A phenylalanine sits midway along a helix of the target, the receiver component of a two-component response regulator from Pedobacter sp. BAL39. Around it lie leucine and isoleucine side chains, bordered by polar and charged residues. The starting design is an 89-residue minibinder that meets this site with two helices.

Target: MMEKVIQILLIEDDLINRFIFRKIAAQINIPTHIVECYNGQSAMDYLNSCKDVQEKIPDILFVDLNMPLMNGWEFIAELPKLGISKPILQYILTSSISPDDMDRYDSIIPKLEEYLVKPISKQKLASIIDLVNFSL

Starting binder: SKELIRELRKAIRDYPNSMPQQIKAFIQILIDQAKIIMKKLGGRGLVGEALKKIAETVAENIKEFIELAKEKGRRLLQKLRDIIKRHMQ

Predicted structure:
């Protein structure tokens, strides 16, 4: 328990948004390991490569909706097909405020944890990490 | 062609819209870092050391942010070249 590091997968194509996320996470006193993927396809490739290694499967996943190649909605639809049994807390983290995206979030099954608008606040990220850390 | 111009306009439009929010978030990160450093060192009476550490940390972060902004710009230019190349084939 005390030696476990919370595994985070960040799916974000923008270099500056990934930098911002890393810097905010570094200000939180709970140890995390962040894997960054640039699009939904590279995230699927990563998850497929680590799906049999429980320690590498993310505890928390943040996915941007607007990405090249495989967008965030396509990724969310494809993730269950990998058959990963370890629970992953899935958050949307996006700049999109479109009604279509928000309506889709409201109706999607299975439910995602939360729709978050970029940038994530330190307080929000800390609360998410605390949820996972206290459940370990 | 109209398709070429439409693709170029989309690529250019997407780039500038994120930067103001990114700069605001970056400034907040710098402020929060300075607060953390001042609490750790300044609270122990090491204010001069805290100020020096803040200045160094801010400078390092600004340099990194500028390099990322330059790389983001280079990626936009490459995207524009690729769009043009596809339409010239």
């Amino acid at each position: 328990m005390m030696e476990k590091v919370i595994q985070i997968l960040l799916i974000e194509d923008d270099l500056i948004n990934r930098f911002i996320f890393r810097k905010i996470a570094a200000q939180i006193n709970i140890p995390t390991h962040i894997v960054e993927c640039y699009n939904g396809q590279s995230a699927m490739d990563y998850l497929n490569s680590c799906k049999d290694v429980q320690e590498k499967i993310p505890d928390i996943l943040f996915v941007d909706l607007n990405m090249p190649l495989m967008n965030g909605w396509e990724f969310i639809a494809e993730l269950p097909k990998l058959g990963i049994s370890k629970p992953i807390l899935q958050y949307i983290l996006t700049s999109s405020i479109s009604p279509d995206d928000m309506d889709r979030y409201d109706s999607i099954i299975p439910k995602l944890e939360e729709y978050l608008v970029k940038p994530i606040s330190k307080q929000k990220l800390a609360s998410i990490i605390d949820l996972v850390n206290f459940s370990l | 062609s109209k398709e070429l111009i439409r693709e170029l306009r989309k690529a250019i439009r997407d780039y500038p819209n994120s930067m103001p929010q990114q700069i605001k978030a970056f400034i907040q990160i710098l402020i929060d870092q300075a607060k953390i450093i001042m609490k750790k060192l300044g609270g122990r009476g090491l204010v001069g050391e805290a100020l020096k550490k803040i200045a160094e940390t801010v400078a390092e972060n600004i340099k990194e942010f500028i390099e990322l902004a330059k790389e983001k710009g280079r990626r936009l230019l490459q995207k524009l070249r690729d769009i043009i190349k596809r339409h010239m084939q």

All structures and outcomes here come from computation, not from measurement.

At the start, the binder's first helix sets Gln22 against target Asp14 and Asn17, Phe26 against Phe19, and Ile29 against Ile20, Lys23 and Ile24. On its second helix, Phe65 and Leu68 also meet target Phe19, while Glu64 and Lys72 form salt bridges with target Lys23 and Asp14. Each round is compared with the reference, the best design so far.

## Round 1: positions 61 and 69

With N61W/A69V, the modelled interface improves. On the binder's second helix, Asn61 hydrogen-bonds to target Lys23, whereas Trp61 packs against it, plausibly because a broad ring suits the lysine's hydrocarbon stem. Val69, like the alanine, only grazes target Ile16. Elsewhere, binder Gln33 gains a hydrogen bond to Gln27 and Leu68 reaches Leu15, while Met19 loosens from Ile16. Neither mutation is tested alone, and both enter the reference.

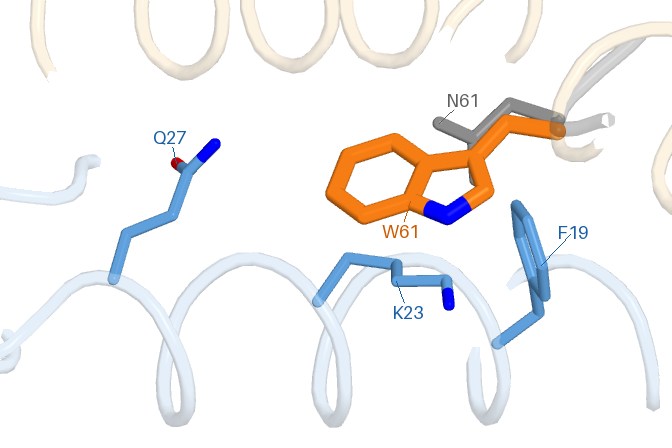
N61W beside target Phe19, Lys23 and Gln27, with the old side chain gray, the new one orange and target residues blue. Throughout, dashed lines are the polar contacts of just the one model drawn; only those that persist from model to model count as bonds in the text.

## Round 2: positions 21 and 33

Q21R/Q33E scores about level with the reference, which stays. In the first helix, Gln21 brushes target Lys118, and the longer arginine adds only glancing contact with Ser95 and Pro119. Glu33 keeps the hydrogen bond to target Gln27, as expected if either side chain can serve as acceptor.

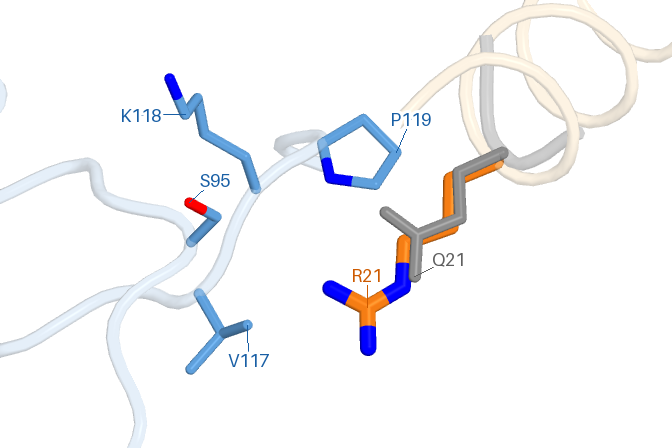
Q21R with target Ser95, Val117, Lys118 and Pro119.

## Round 3: positions 21 and 29

Q21R/I29V makes no real difference and is set aside. Binder Arg21 again skims the target, at Ser95 and Lys118. Valine, a carbon shorter than Ile29, gives up target Ile20 but retains the packing on Lys23 and Ile24 and the backbone hydrogen bond with Gln27. The lost contact appears dispensable.

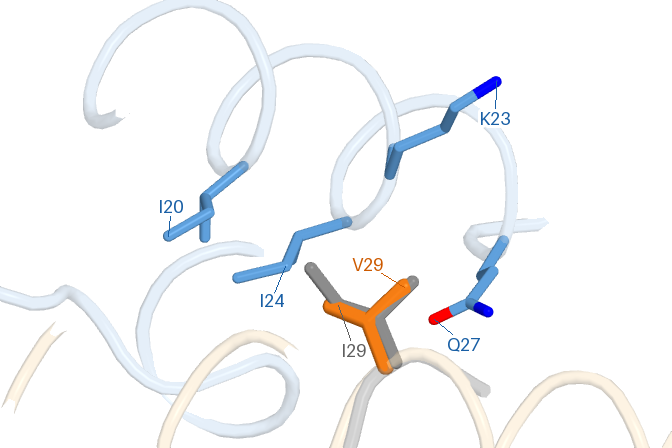
I29V with target Ile20, Lys23, Ile24 and Gln27.

## Round 4: positions 21 and 44

For Q21R/R44M, the modelled interface is essentially unchanged, and so is the reference. Binder Arg21 now rests against target Pro119, with no evident benefit. Position 44, further along the first helix, makes no lasting contact as either arginine or methionine.

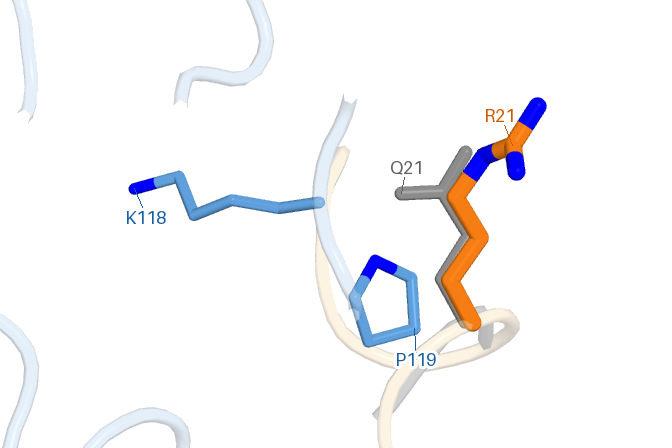
Q21R with target Lys118 and Pro119.

## Round 5: positions 29 and 33

I29V/Q33E roughly ties with the reference and is not kept. Binder Val29 again lets go of target Ile20, Glu33 preserves the bond to Gln27, and Lys72 stops packing against Ile16. These conservative replacements seem to be tolerated together.

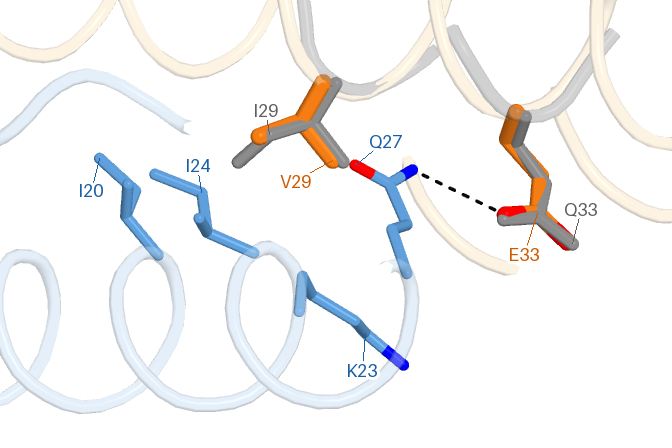
I29V and Q33E with target Ile20, Lys23, Ile24 and Gln27.

## Round 6: positions 26 and 68

The reference holds against F26Y/L68I, which scores about the same. Binder Tyr26 keeps a ring on target Phe19 and extends to Lys23. Ile68 adds target Ile16 to the leucine's partners, Leu15 and Phe19. Both retain the character of the original side chain, which may explain why little changes despite the extra contacts.

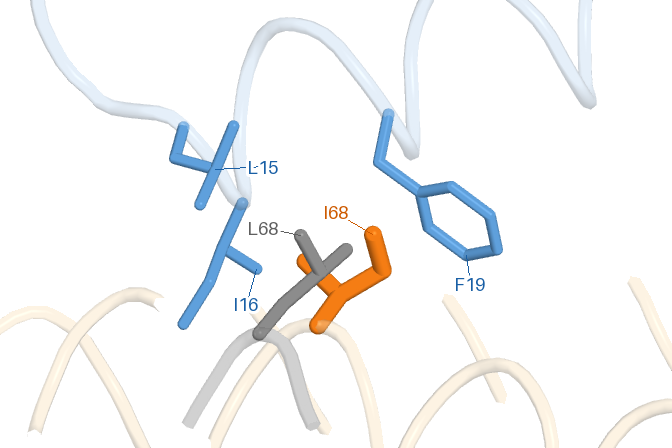
L68I with target Leu15, Ile16 and Phe19.

## Round 7: positions 26 and 75

Under F26E/R75A the modelled interface deteriorates sharply. No reliable pose emerges, so only the old contacts offer clues. Glu26 would put a charge where a binder ring meets target Phe19. Ala75 would remove the arginine's packing on target Leu15, though also its possible repulsion from Arg18. The buried charge is the likelier cause.

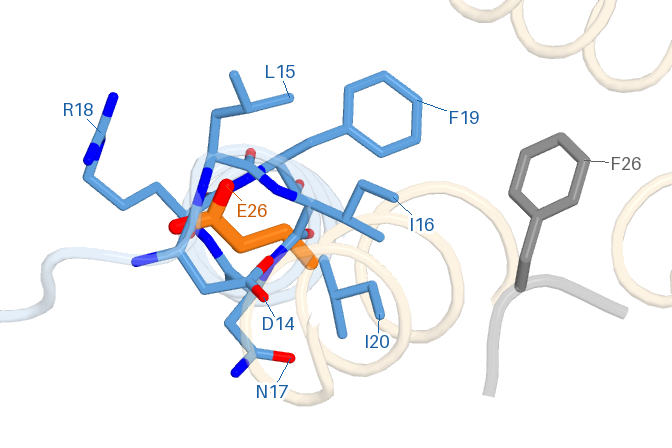
F26E laid onto the earlier design's pose, with target Asp14 through Ile20.

## Round 8: positions 32 and 71

D32W/E71F scores below the reference. In the first helix, Trp32 packs against target Gln27 and Lys122, which the aspartate hardly reaches. In the second, Phe71 lies on target Leu15 as the glutamate does, but binder Arg75 moves away from Leu15 and Arg18. Glu71, one turn from Arg75, may help position it, and removing two acids may also suit this lysine- and arginine-bearing surface poorly.

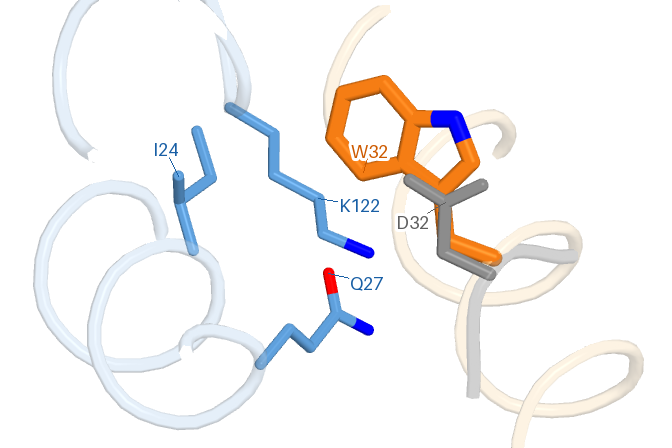
D32W with target Ile24, Gln27 and Lys122.

## Round 9: positions 33 and 71

The modelled interface deteriorates with Q33Y/E71M. Binder Tyr33 loses the glutamine's hydrogen bond and only skirts target Gln27. Met71 maintains contact with Leu15, but the salt bridge from binder Glu64 to target Lys23 disappears. The loss of these polar links could account for the decline.

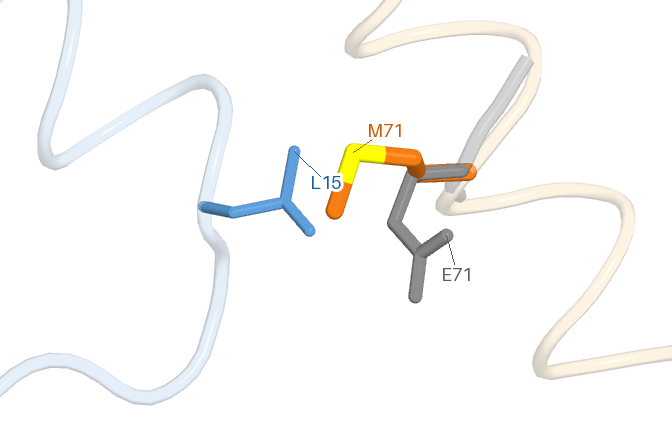
E71M with target Leu15.

## Round 10: positions 64 and 71

E64R/E71D lands far below the reference. Binder Arg64 still packs against target Phe19, but replaces the salt bridge to Lys23 with a like charge. Asp71 stays acidic yet is too short to do more than graze target Leu15. Binder Arg75 no longer lies near Arg18, but any relief is apparently outweighed.

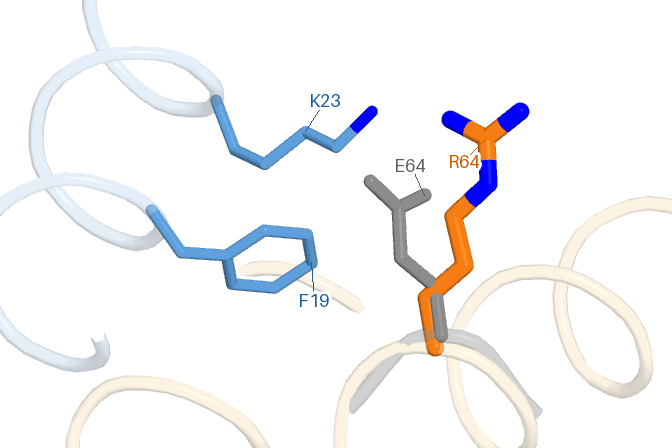
E64R with target Phe19 and Lys23.

## Round 11: positions 22 and 69

Q22M/V69Y also scores below the reference. Binder Met22 spreads over target Ile16, Asn17, Ile20, Lys118 and Pro119, and Tyr69 settles against Ile16, while Arg75 again leaves Arg18. Methionine cannot reproduce the glutamine's hydrogen bonds to target Asp14 and Asn17, so broader packing may be a poor substitute for them.

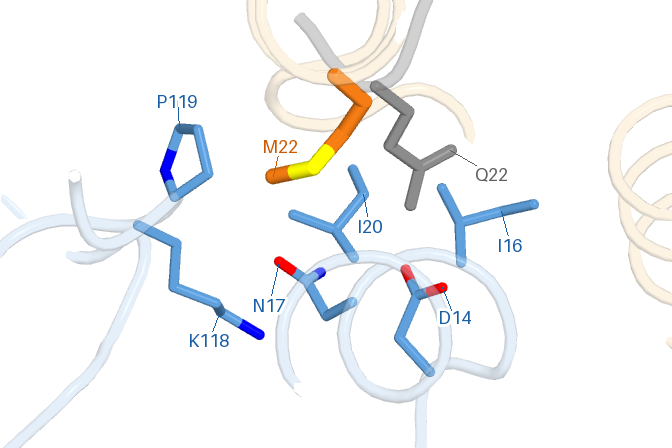
Q22M with target Asp14, Ile16, Asn17, Ile20, Lys118 and Pro119.

## Round 12: positions 65 and 68

F65L/L68F brings a steep deterioration in the modelled interface, and the binder cannot be placed with confidence. In the reference, its Phe65 covers target Ile16 and Phe19, and Leu68 covers Leu15 and Phe19. The swap preserves composition but moves the ring by a helical turn, suggesting that shape matters as well as hydrophobicity.

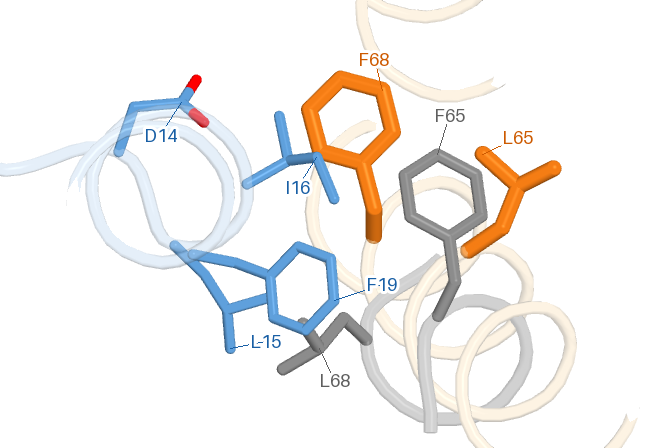
L68F and F65L with target Asp14, Leu15, Ile16 and Phe19.

## Round 13: positions 19 and 65

M19Y/F65S scores far below the reference, without a dependable pose. Binder Met19 is peripheral, only brushing target Ile16. A small, polar Ser65 would leave target Ile16 and Phe19 poorly covered, making it the more probable culprit.

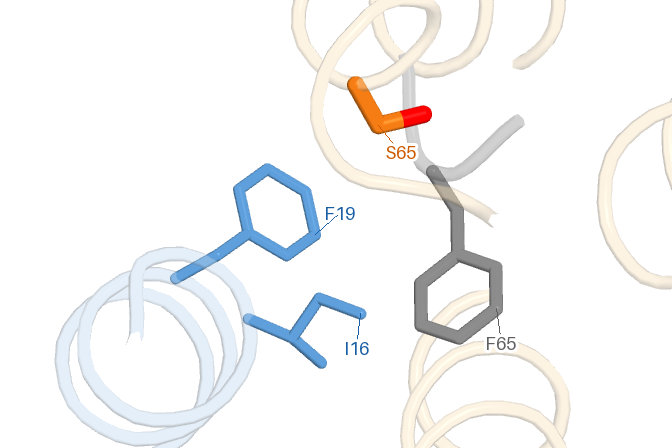
F65S with target Ile16 and Phe19.

## Round 14: positions 61 and 65

With W61K/F65Q, the modelled interface deteriorates severely and the binding geometry is uncertain. Binder Lys61 would bring a positive charge to target Lys23 in place of the tryptophan ring. Gln65 would present an amide to nonpolar Ile16 and Phe19. Either could be costly.

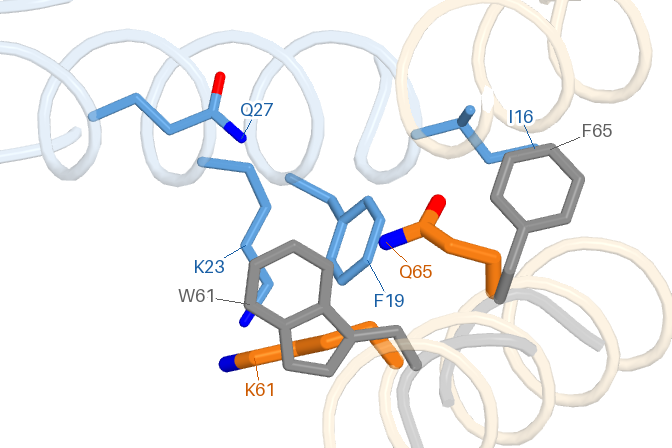
F65Q and W61K laid onto the earlier design's pose, with target Ile16, Phe19, Lys23 and Gln27.

## Round 15: positions 22 and 65

Q22F/F65I falls a long way below the reference. Binder Phe22 packs against target Asn17, Ile20, Lys118 and Pro119, but forfeits the glutamine's hydrogen bonds and its contact with Ile16. Ile65 still reaches target Ile16 and Phe19, although a branched chain may fit them less closely than a flat ring.

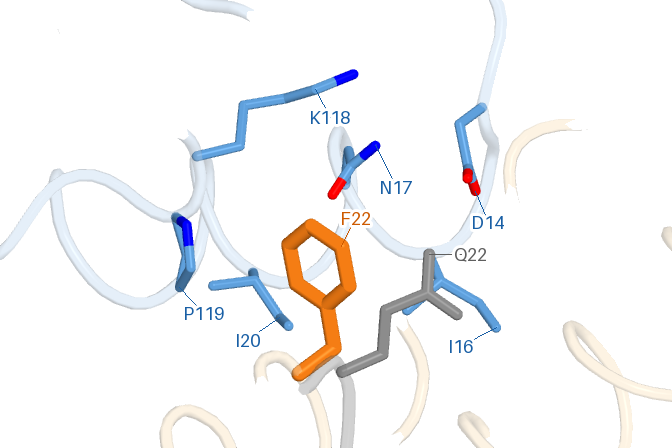
Q22F with target Asp14, Ile16, Asn17, Ile20, Lys118 and Pro119.

## Round 16: positions 29 and 65

The modelled interface deteriorates greatly with I29L/F65R, leaving no trustworthy pose. Binder Leu29 would offer similar bulk, differently branched, to target Ile20, Lys23 and Ile24. Arg65 is the harsher change, as it would force a charge onto target Ile16 and Phe19.

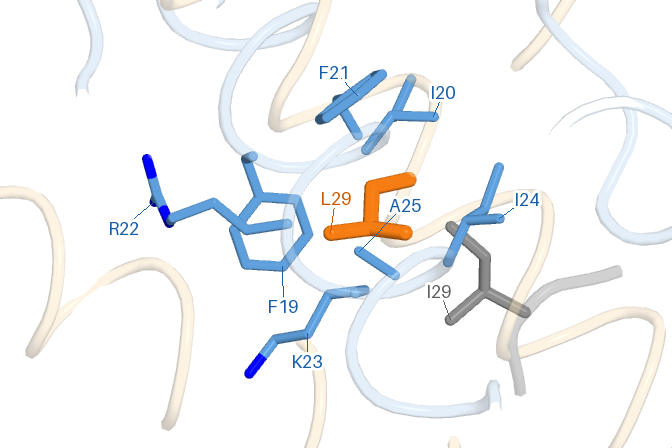
I29L laid onto the earlier design's pose, with target Phe19 through Ala25.

## Round 17: positions 16 and 29

P16G/I29V scores above the reference and replaces it. Binder Val29 behaves as before, leaving target Ile20 while holding Lys23, Ile24 and Gln27. Neither proline nor glycine at binder position 16 has a steady target contact, so contacts do not explain the gain. Since I29V is neutral in its earlier pairings, glycine may help by relaxing the first helix, but it is never tested alone.

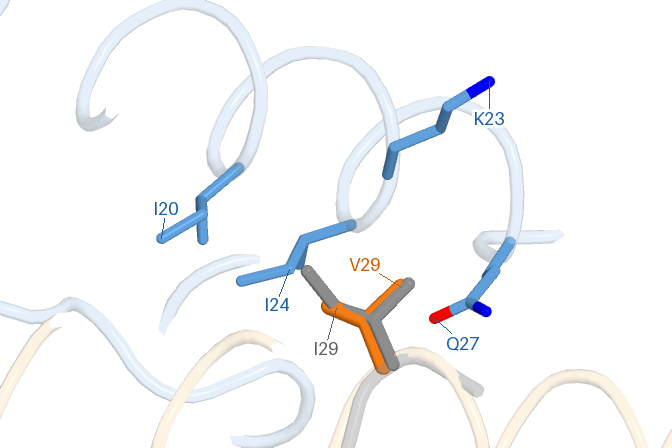
I29V with target Ile20, Lys23, Ile24 and Gln27.

## Round 18: positions 26 and 65

F26Q/F65L scores far below the new reference and yields no convincing pose. Both binder rings that meet target Phe19 are removed, one for a polar amide and the other for a smaller aliphatic chain. This probably undermines the hydrophobic center of the interface.

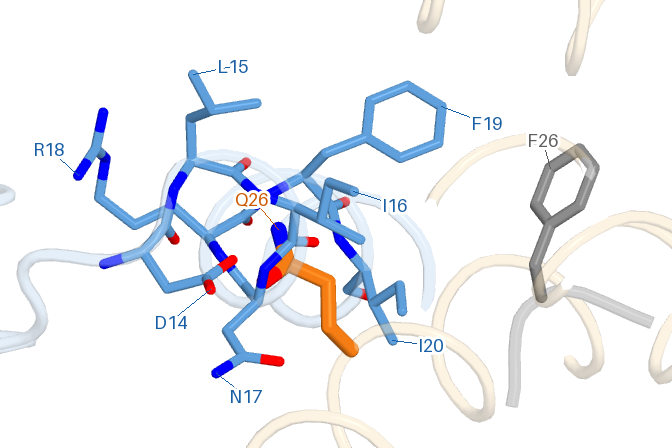
F26Q laid onto the earlier design's pose, with target Asp14 through Ile20.

## The resulting design and what the site favors

The best design comes from round 17 and carries P16G/I29V/N61W/A69V. It scores far above the start, and its interface is predicted with confidence.

Final binder: SKELIRELRKAIRDYGNSMPQQIKAFIQVLIDQAKIIMKKLGGRGLVGEALKKIAETVAEWIKEFIELVKEKGRRLLQKLRDIIKRHMQ

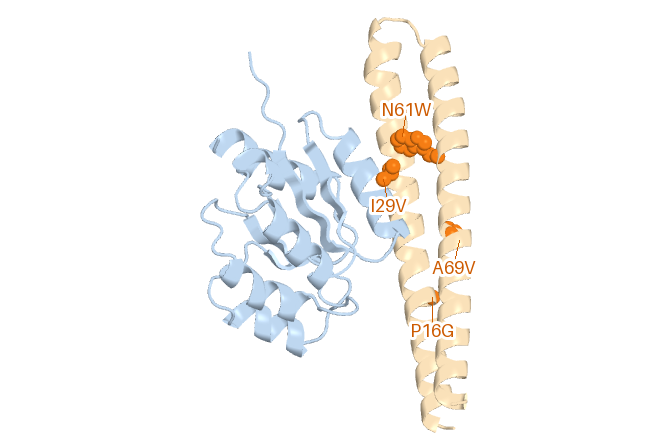
The whole final complex, with the target pale blue, the binder pale orange and side chains that differ from the start as orange spheres.

The predictions favor a close hydrophobic fit around target Leu15, Ile16 and Phe19. Binder Phe65 appears central: every variant replacing it scores far lower, although each carries a second mutation. Position 26 appears to need a ring, either phenylalanine or tyrosine, and position 68 accepts leucine or isoleucine. Along the first helix, Ala25 fits against target Ile20 and Pro119, and valine or isoleucine at 29 covers Lys23 and Ile24.

Around this center, the favored designs match the target's polar groups. Binder Gln22 hydrogen-bonds to Asp14 and Asn17, Lys72 pairs with Asp14, and glutamine or glutamate at 33 bonds to Gln27. Target Lys23 receives both a salt bridge from Glu64 and packing from Trp61. Glutamate is preferred at binder position 71, beside target Leu15, as all variants replacing it score lower.

The predictions argue against polar or charged side chains at binder positions 26 and 65, positive charge facing target Lys23, and exchanging hydrogen bonds or acidic side chains at the rim for hydrophobic bulk. Extra contacts alone do not reliably raise predicted binding at this site.